Scientist: This site mixes greasy side chains with charges and exposed backbone, much of it on loops. How does a small helical binder cover the nonpolar parts without burying polar groups that have no partner? The target is a host attachment protein from Marinicaulis, and the binder has 88 residues.

Target: MKLPKRTTWFLIADSAKSRIIESSGPHGTWSKIEDVADDDARKPSRDLGRDRPARGRTIGTGAPFAVEGGSEHDKAGQDFLVDCAQEVAEADRKGRFDQLVVAAPPAALGILRKKLPAETTAKLIGVYDKDLTNENERDLHEYFLGKLEHW

Starting binder: SMPLPYRLYEAAREVWARVNREPEDFSEETREVVRRHLDRMDRLFRDDRAGEGDFARAFLDFLAAVERELPEDERREAFRIVAAALAQ

Structure prediction before any mutation:
């Protein structure tokens, strides 16, 4: 009798970068299949302002309009993570993986978990609230060998 | 339908998946119990002499450990997960 083989995807993300690693098991294959960086998530809000909310100015009275600072940048990061979740969901619908692991900083993890469809969430076998996007592939493998152990 | 060893293994793996998906709901002791019994089943898959009886015994030992070693709330949830997995 043979150990069941499963394709596992490891989504490693933060608000600006995502990586996908595919693995056949803890002692099987470990292959990067995607690296994505969202330049828009790193840009100042001005550069993203095509449909920017109108900034109010008090003309003739001097009262300042509320500043949108930070919200455009935060939205770009959120939009990036929503796009990541949608990409993973599409891959799930195409049968690209049997199991999913997600690692991201707490806020990003919350967005990803909220946006993943129920059928994709049911494939989660590990959730880690840590930014691992800058770790090399060997260190990522060792991390999950120590933390998840079975996949 | 899957052969019995694979169905029993999948039920144990569903507990493992939940423990890792929702770590705040399960103690480290629970995680270790599940890990130990998955290790045993993994070894049975690599043993050419292992048969259905060996997997059934390993699974019954897993259920006994869940009953004996898990905190009450976690034990109930683990049994619920196993029951759901075997009903599929």
């Amino acid at each position: 009798m043979k150990l069941p083989k499963r394709t596992t995807w490891f989504l490693i993300a933060d608000s600006a970068k995502s990586r996908i690693i595919e693995s056949s098991g803890p002692h099987g294959t470990w292959s990067k299949i995607e690296d994505v960086a969202d330049d828009d998530a790193r840009k100042p809000s001005r550069d993203l302002g095509r449909d920017r909310p109108a900034r109010g100015r008090t003309i003739g009275t001097g009262a300042p309009f509320a500043v949108e600072g930070g919200s455009e940048h935060d939205k770009a990061g959120q939009d990036f993570l929503v796009d990541c979740a949608q990409e993973v969901a599409e891959a799930d619908r195409k049968g690209r993986f049997d199991q999913l692991v997600v690692a991201a900083p707490p806020a990003a993890l919350g967005i990803l978990r909220k946006k993943l469809p129920a059928e994709t969430t049911a494939k989660l076998i590990g959730v880690y609230d840590k930014d691992l996007t800058n770790e090399n592939e060997r260190d990522l493998h060792e991390y999950f060998l120590g933390k998840l152990e079975h996949w | 339908s899957m052969p019995l060893p694979y169905r029993l293994y999948e039920a144990a793996r569903e507990v493992w998946a939940r423990v890792n998906r929702e770590p705040e709901d399960f103690s480290e002791e629970t995680r270790e119990v599940v890990r130990r019994h998955l290790d045993r089943m993994d070894r049975l898959f690599r043993d050419d002499r292992a048969g259905e009886g060996d997997f059934a015994r390993a699974f019954l030992d897993f259920l006994a450990a869940v009953e004996r070693e898990l905190p009450e709330d976690e034990r109930r949830e683990a049994f619920r997960i196993v029951a759901a997995a075997l009903a599929q």

Colleague: The binder faces it mainly with its first two helices. All structures and binding effects here come from prediction, not from experiment. Each candidate is compared with the parent sequence, meaning the best design so far.

Scientist: What does R13F do, in the binder's first helix?

Colleague: The modelled interface improves. Arginine hydrogen bonds to target Q99 but sits near the like charge of target R6. Phenylalanine gives up that bond and lies against target R6, Q99, I125, H150 and W151. This broader, uncharged contact probably explains the gain here, and R13F enters the parent sequence.

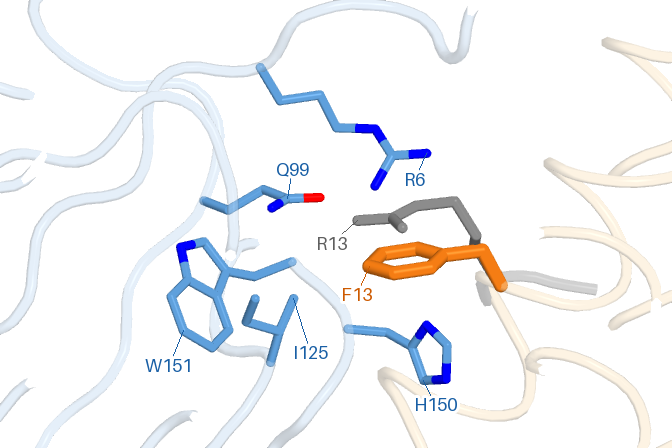
R13F beside target R6, Q99, I125, H150 and W151, with the old side chain gray, the new one orange and target residues blue. Here and below, any dashes link polar atoms that lie close in one sampled model; some don't hold up in repeat predictions, and the text doesn't count them.

Scientist: And F13Y with D39V and R46H?

Colleague: These are expected to hurt badly. Tyrosine hydrogen bonds to target Q99 but leaves I125, H150 and W151, and binder A17 also loses target I125. Valine gives up a hydrogen bond to target H150, while histidine only grazes L3. No one mutation can be blamed, and the parent stays.

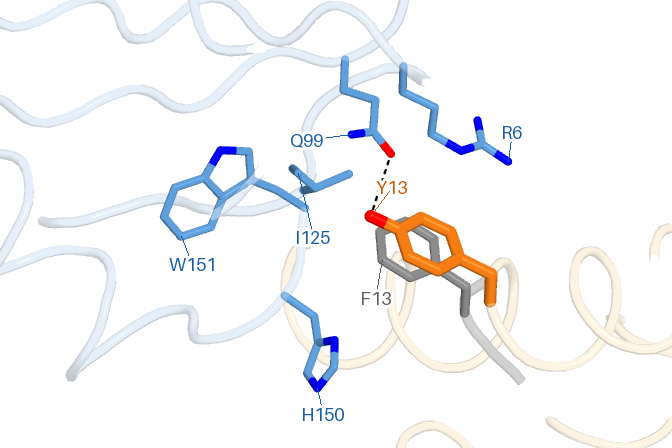
F13Y with target R6, Q99, I125, H150 and W151.

Scientist: What about E10K, A17V and D39Y?

Colleague: The modelled interface deteriorates sharply, with no reliable placement of the binder. In the parent, E10 forms a salt bridge with target R6, A17 touches target I125, and D39 bonds to target H150. Charge reversal and added bulk are both plausible causes.

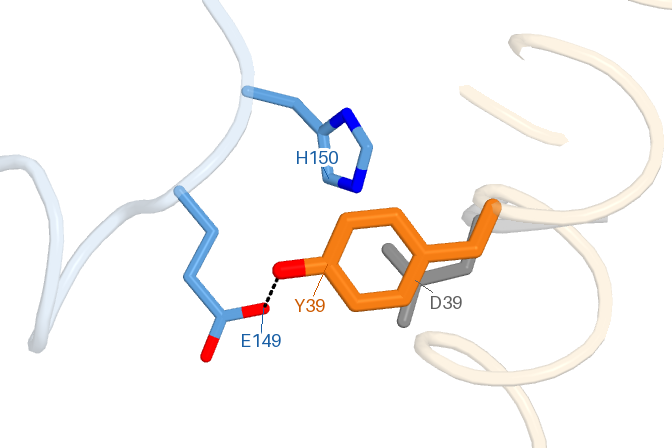
D39Y with target E149 and H150.

Scientist: How do D42E and F45M fare in the second helix?

Colleague: They are expected to hurt. The longer glutamate reaches target L3 and hydrogen bonds to H150. Methionine makes a backbone hydrogen bond with target M1, but of the ring's packing against M1, K2 and L3, it keeps only L3. Binder F13 also loses target I125. The lost packing may outweigh the new bonds.

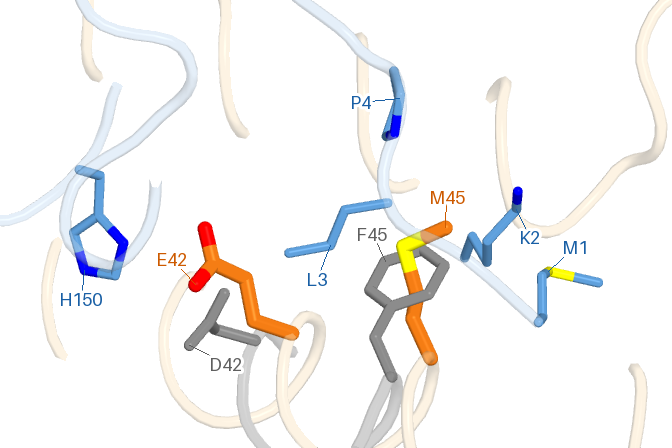
F45M and D42E with target M1, K2, L3, P4 and H150.

Scientist: What happens with L38S alone?

Colleague: The modelled interface deteriorates severely, and the binder's position becomes uncertain. Leucine, in the second helix, rests against target H150. Small, polar serine presumably cannot replace that nonpolar support, and may also weaken the helix.

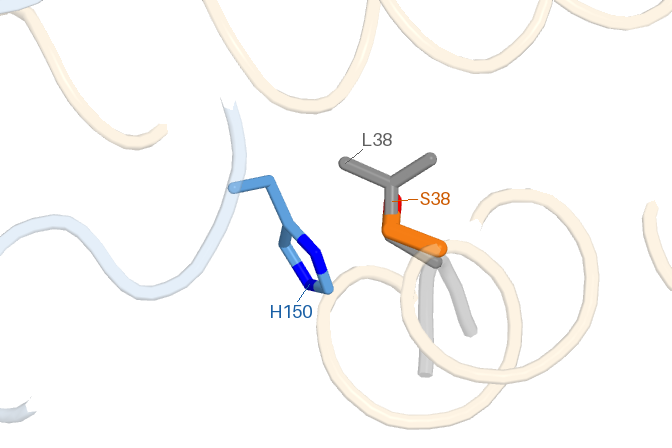
L38S with target H150.

Scientist: And Y9F with A17L, both in the first helix?

Colleague: A large loss is predicted, with no trustworthy pose. The parent's Y9 contacts target L3, and its A17 contacts target I125. Leucine might crowd a close approach, but its effect cannot be separated from removing the tyrosine hydroxyl.

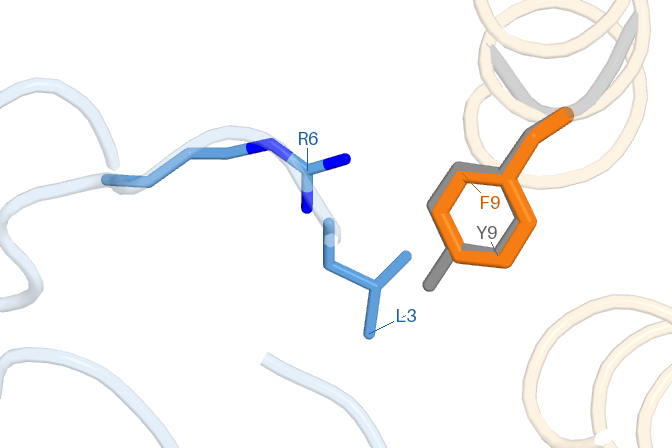
Y9F with target L3 and R6, the candidate overlaid on the parent's pose.

Scientist: What do A17D, E22N and F45V do?

Colleague: They are expected to hurt greatly, and no dependable complex emerges. Chemically, aspartate brings charge toward nonpolar target I125, asparagine removes a salt bridge from the binder's loop to target R113, and valine offers less surface to target M1, K2 and L3. Any could contribute.

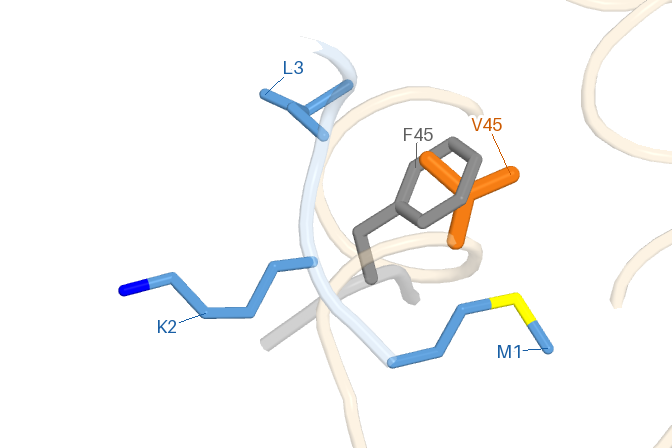
F45V with target M1, K2 and L3, the candidate overlaid on the parent's pose.

Scientist: How about Y6R and F13L?

Colleague: The modelled interface deteriorates markedly. Binder Y6 touches target M1 and P4 and bonds to the K2 backbone. Arginine bonds to the target's P4 backbone instead, approaching the positive target R6. Leucine keeps only target H150 from the phenylalanine's contacts. Repulsion and thinner packing probably share the cost.

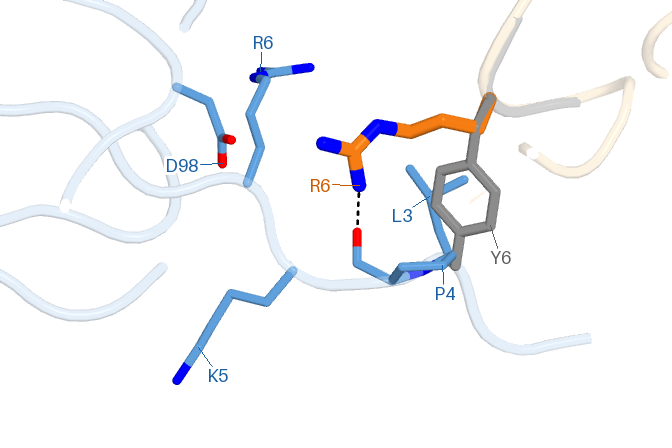
Y6R with target L3, P4, K5, R6 and D98, the parent binder overlaid on the new pose.

Scientist: And F13Y paired with A17S?

Colleague: That pair is expected to hurt substantially. Tyrosine again bonds to target Q99 while losing I125, H150 and W151, and serine merely brushes target L124 and I125. Both mutations add a hydroxyl near I125, which may prefer nonpolar neighbours.

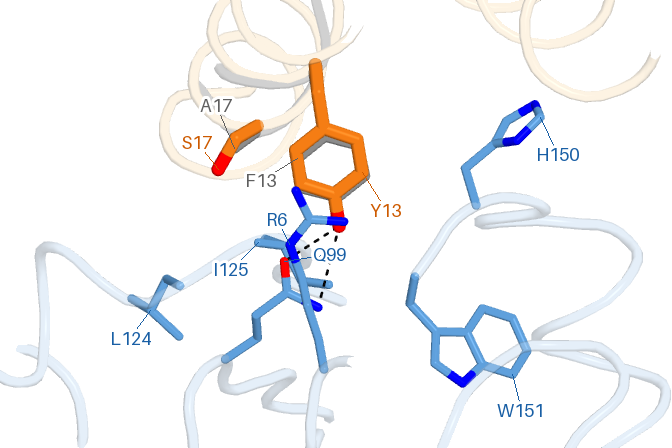
F13Y and A17S with target R6, Q99, L124, I125, H150 and W151.

Scientist: What comes of W16Y, R35H and D39G?

Colleague: The modelled interface improves, and all three join the parent sequence. Tyrosine keeps tryptophan's bond to the target's H150 backbone and adds packing and a backbone bond at L148. Histidine replaces the salt bridge to target E149 with a hydrogen bond. Glycine gives up a bond to target H150 but removes a negative charge near E149. Binder N20 also gains a bond to the target's I125 backbone. Better backbone pairing and less repulsion may both matter.

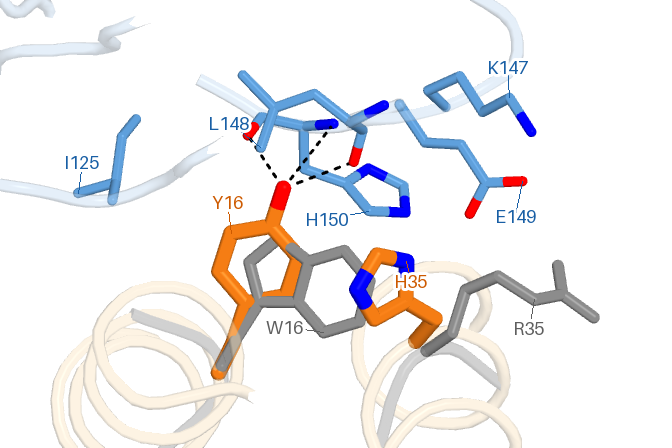
W16Y and R35H with target I125, K147, L148, E149 and H150.

Scientist: What about E10D, A17P and R21Y?

Colleague: These are expected to hurt severely, and the binder finds no convincing position. Aspartate shortens the reach toward target R6, and proline tends to disrupt a helix. Tyrosine removes an arginine that bonds to the target's A122 and L124 backbone. Their separate effects are unknown.

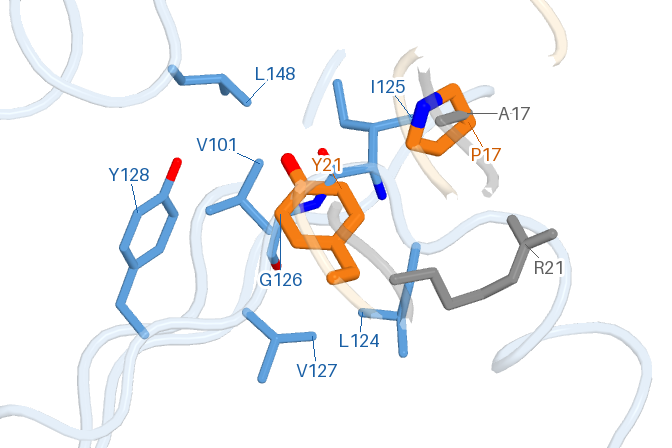
R21Y and A17P with target V101, L124, I125, G126, V127, Y128 and L148, the candidate overlaid on the parent's pose.

Scientist: And D42E with R46P?

Colleague: Together they are expected to help, and both are carried forward. Aspartate only skims target L3 and H150, whereas glutamate contacts both and hydrogen bonds to H150. Binder H35 gains contacts with target L148 and H150. Proline, in a loop where arginine has no steady partner, hardly reaches target M1, though it might stiffen that loop. Glutamate's reach is a plausible benefit, but it also features in the losing F45M candidate.

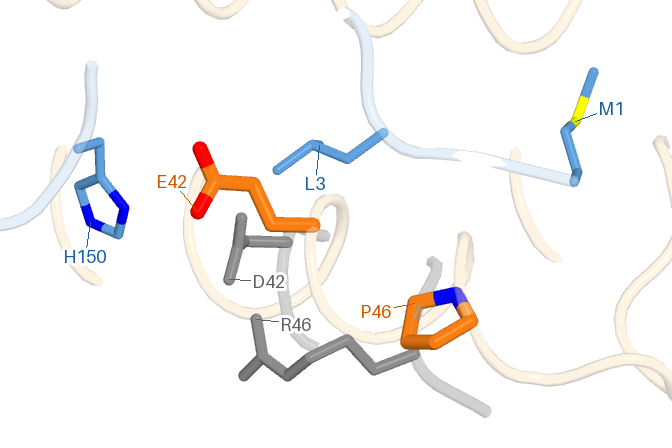
D42E and R46P with target M1, L3 and H150.

Scientist: How do Y6F and A17M compare?

Colleague: The modelled interface deteriorates greatly. Phenylalanine keeps target M1 and P4 but has no hydroxyl for the K2 backbone. Methionine still touches target I125, yet nearby binder N20, R21 and E22 lose polar links to target I125, L124 and R113, respectively. Its bulk may displace that end of the helix.

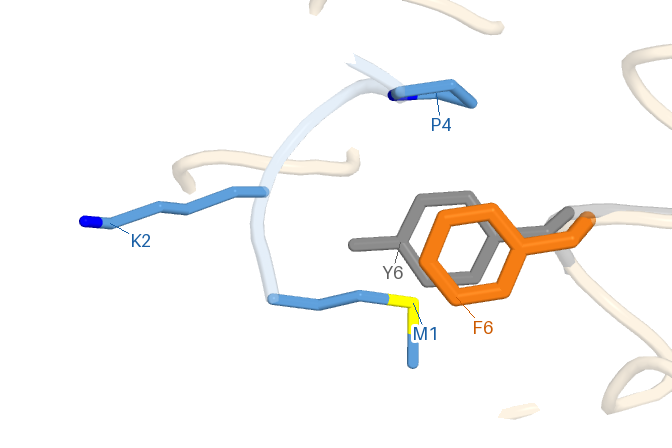
Y6F with target M1, K2 and P4.

Scientist: What does F45Y do by itself?

Colleague: It is expected to hurt. The ring still meets target M1, K2 and L3 but loses P4, and the hydroxyl gains no hydrogen bond to the target. This patch seems to suit the size and nonpolar edge of phenylalanine.

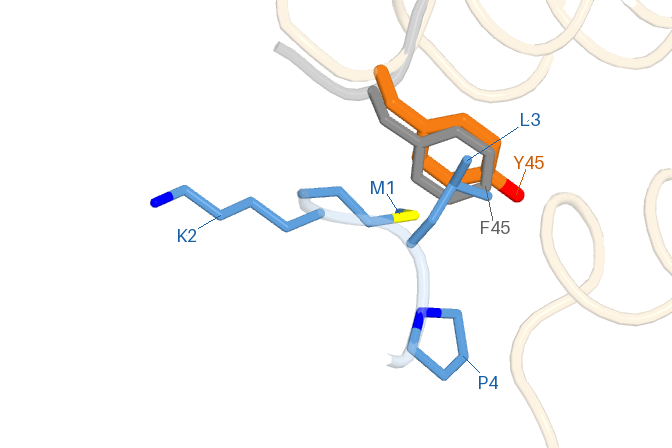
F45Y with target M1, K2, L3 and P4.

Scientist: And F13A?

Colleague: The modelled interface deteriorates steeply. In this parent, phenylalanine touches target R6, Q99 and I125, while alanine holds no lasting contact. Binder H35 also loses its bond to target E149, and binder F45 loses target P4. Position 13 apparently needs enough bulk to reach across.

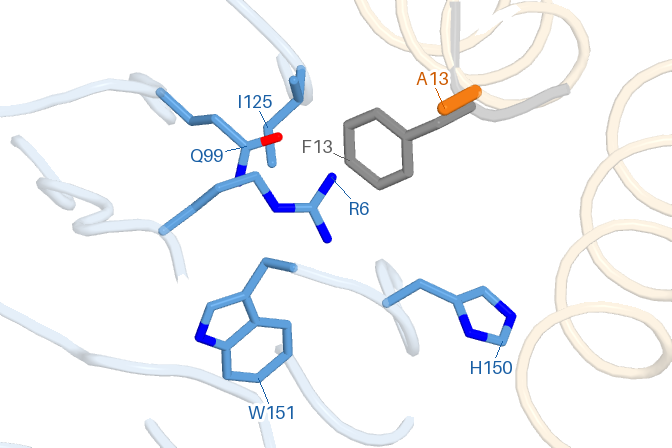
F13A with target R6, Q99, I125, H150 and W151.

Scientist: What about Y9M, R31K and E42L?

Colleague: They are expected to hurt heavily, leaving the pose unresolved. Methionine removes a ring lying against target L3 and P4, and leucine cannot make glutamate's hydrogen bond to target H150. Binder R31 has no steady contact, so the other mutations are likelier causes.

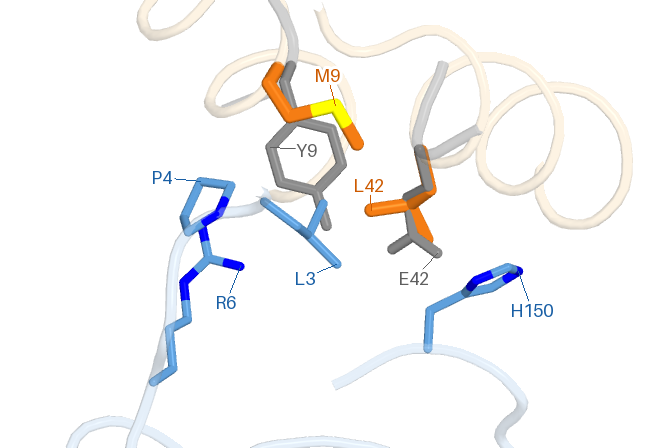
E42L and Y9M with target L3, P4, R6 and H150, the candidate overlaid on the parent's pose.

Scientist: How do R21K and H35N turn out?

Colleague: The modelled interface deteriorates. Arginine's branched tip can donate hydrogen bonds in several directions, and lysine loses its bonds to the target's T121, A122 and L124 backbone. Asparagine touches target H150 but drops histidine's contacts with L148 and E149. Either loss could matter.

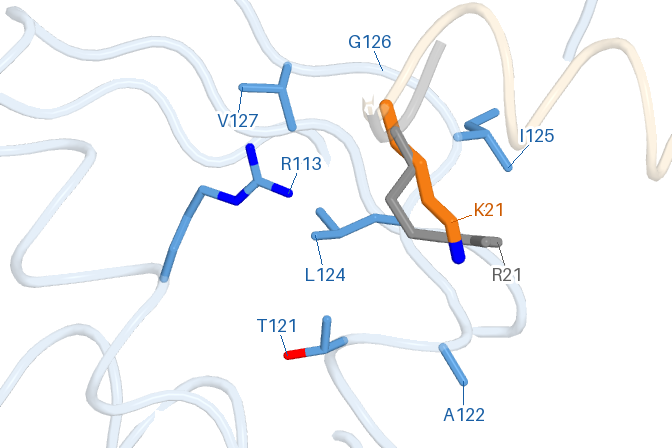
R21K with target R113, T121, A122, L124, I125, G126 and V127.

Scientist: And Y6V, E42D and F45W?

Colleague: Expect them to hurt considerably. Valine keeps only target P4, aspartate retains the H150 bond but loses L3, and tryptophan bonds to the M1 backbone while losing packing against M1 and P4. The fit around the target's N-terminus probably suffers overall.

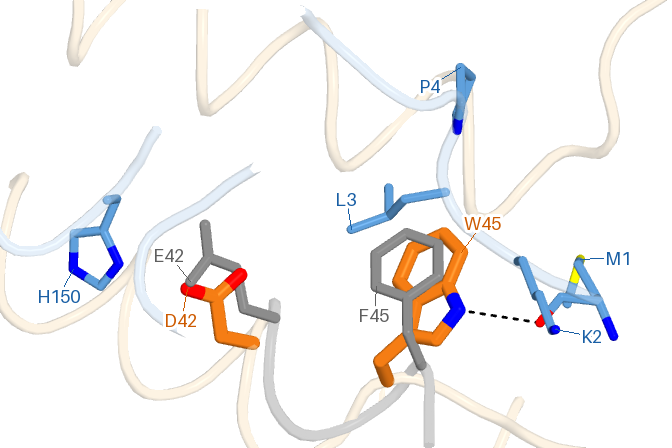
F45W and E42D with target M1, K2, L3, P4 and H150.

Scientist: What does F13R do in this parent?

Colleague: The modelled interface is essentially unchanged, so the parent stays. Arginine loses target I125 and sits near positive target R6, but regains the bond to Q99. Phenylalanine's earlier advantage seems to depend on its surroundings, since in this parent it no longer reaches target H150 or W151.

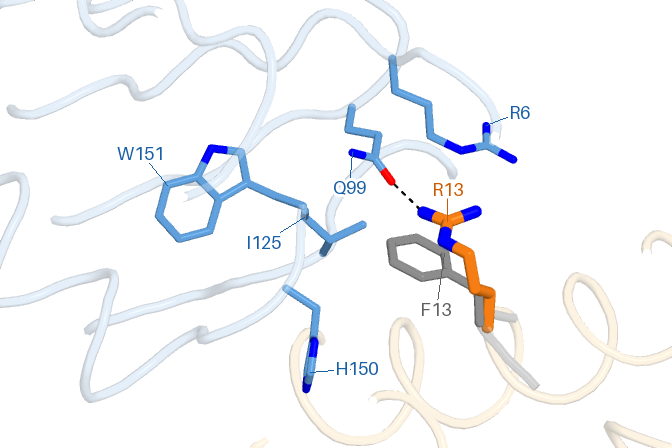
F13R with target R6, Q99, I125, H150 and W151.

Scientist: Which design comes out best overall?

Colleague: The one carrying R13F, W16Y, R35H, D39G, D42E and R46P. Its modelled interface is confidently placed and greatly improved over the start.

Final binder: SMPLPYRLYEAAFEVYARVNREPEDFSEETREVVHRHLGRMERLFPDDRAGEGDFARAFLDFLAAVERELPEDERREAFRIVAAALAQ

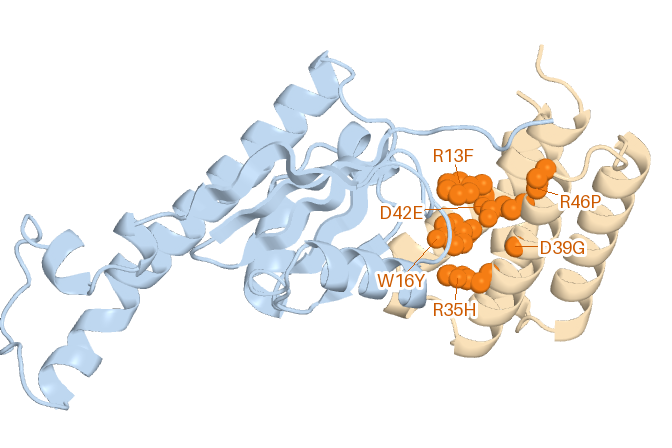
The final complex, with the target pale blue, the binder pale orange and side chains that differ from the start as orange spheres.

Scientist: So what does this target want from a binder?

Colleague: The predictions favor binder Y6, Y9 and F45 against the target's N-terminus, L38 against target H150, and a large residue at 13, either phenylalanine or, in the final setting, arginine. Single mutations support the choices at 13, 38 and 45: avoid alanine, serine and tyrosine there, respectively.

The rest is inferred from combined mutations. Binder Y16, N20 and R21 hydrogen bond to exposed target backbone, while H35 and E42 bond to target E149 and H150. Acidic binder E10 and E22 pair with target R6 and R113. Alanine is the safest choice at 17, beside target I125, since every candidate replacing it fares far worse. The predictions also argue against trading close packing for an extra hydrogen bond.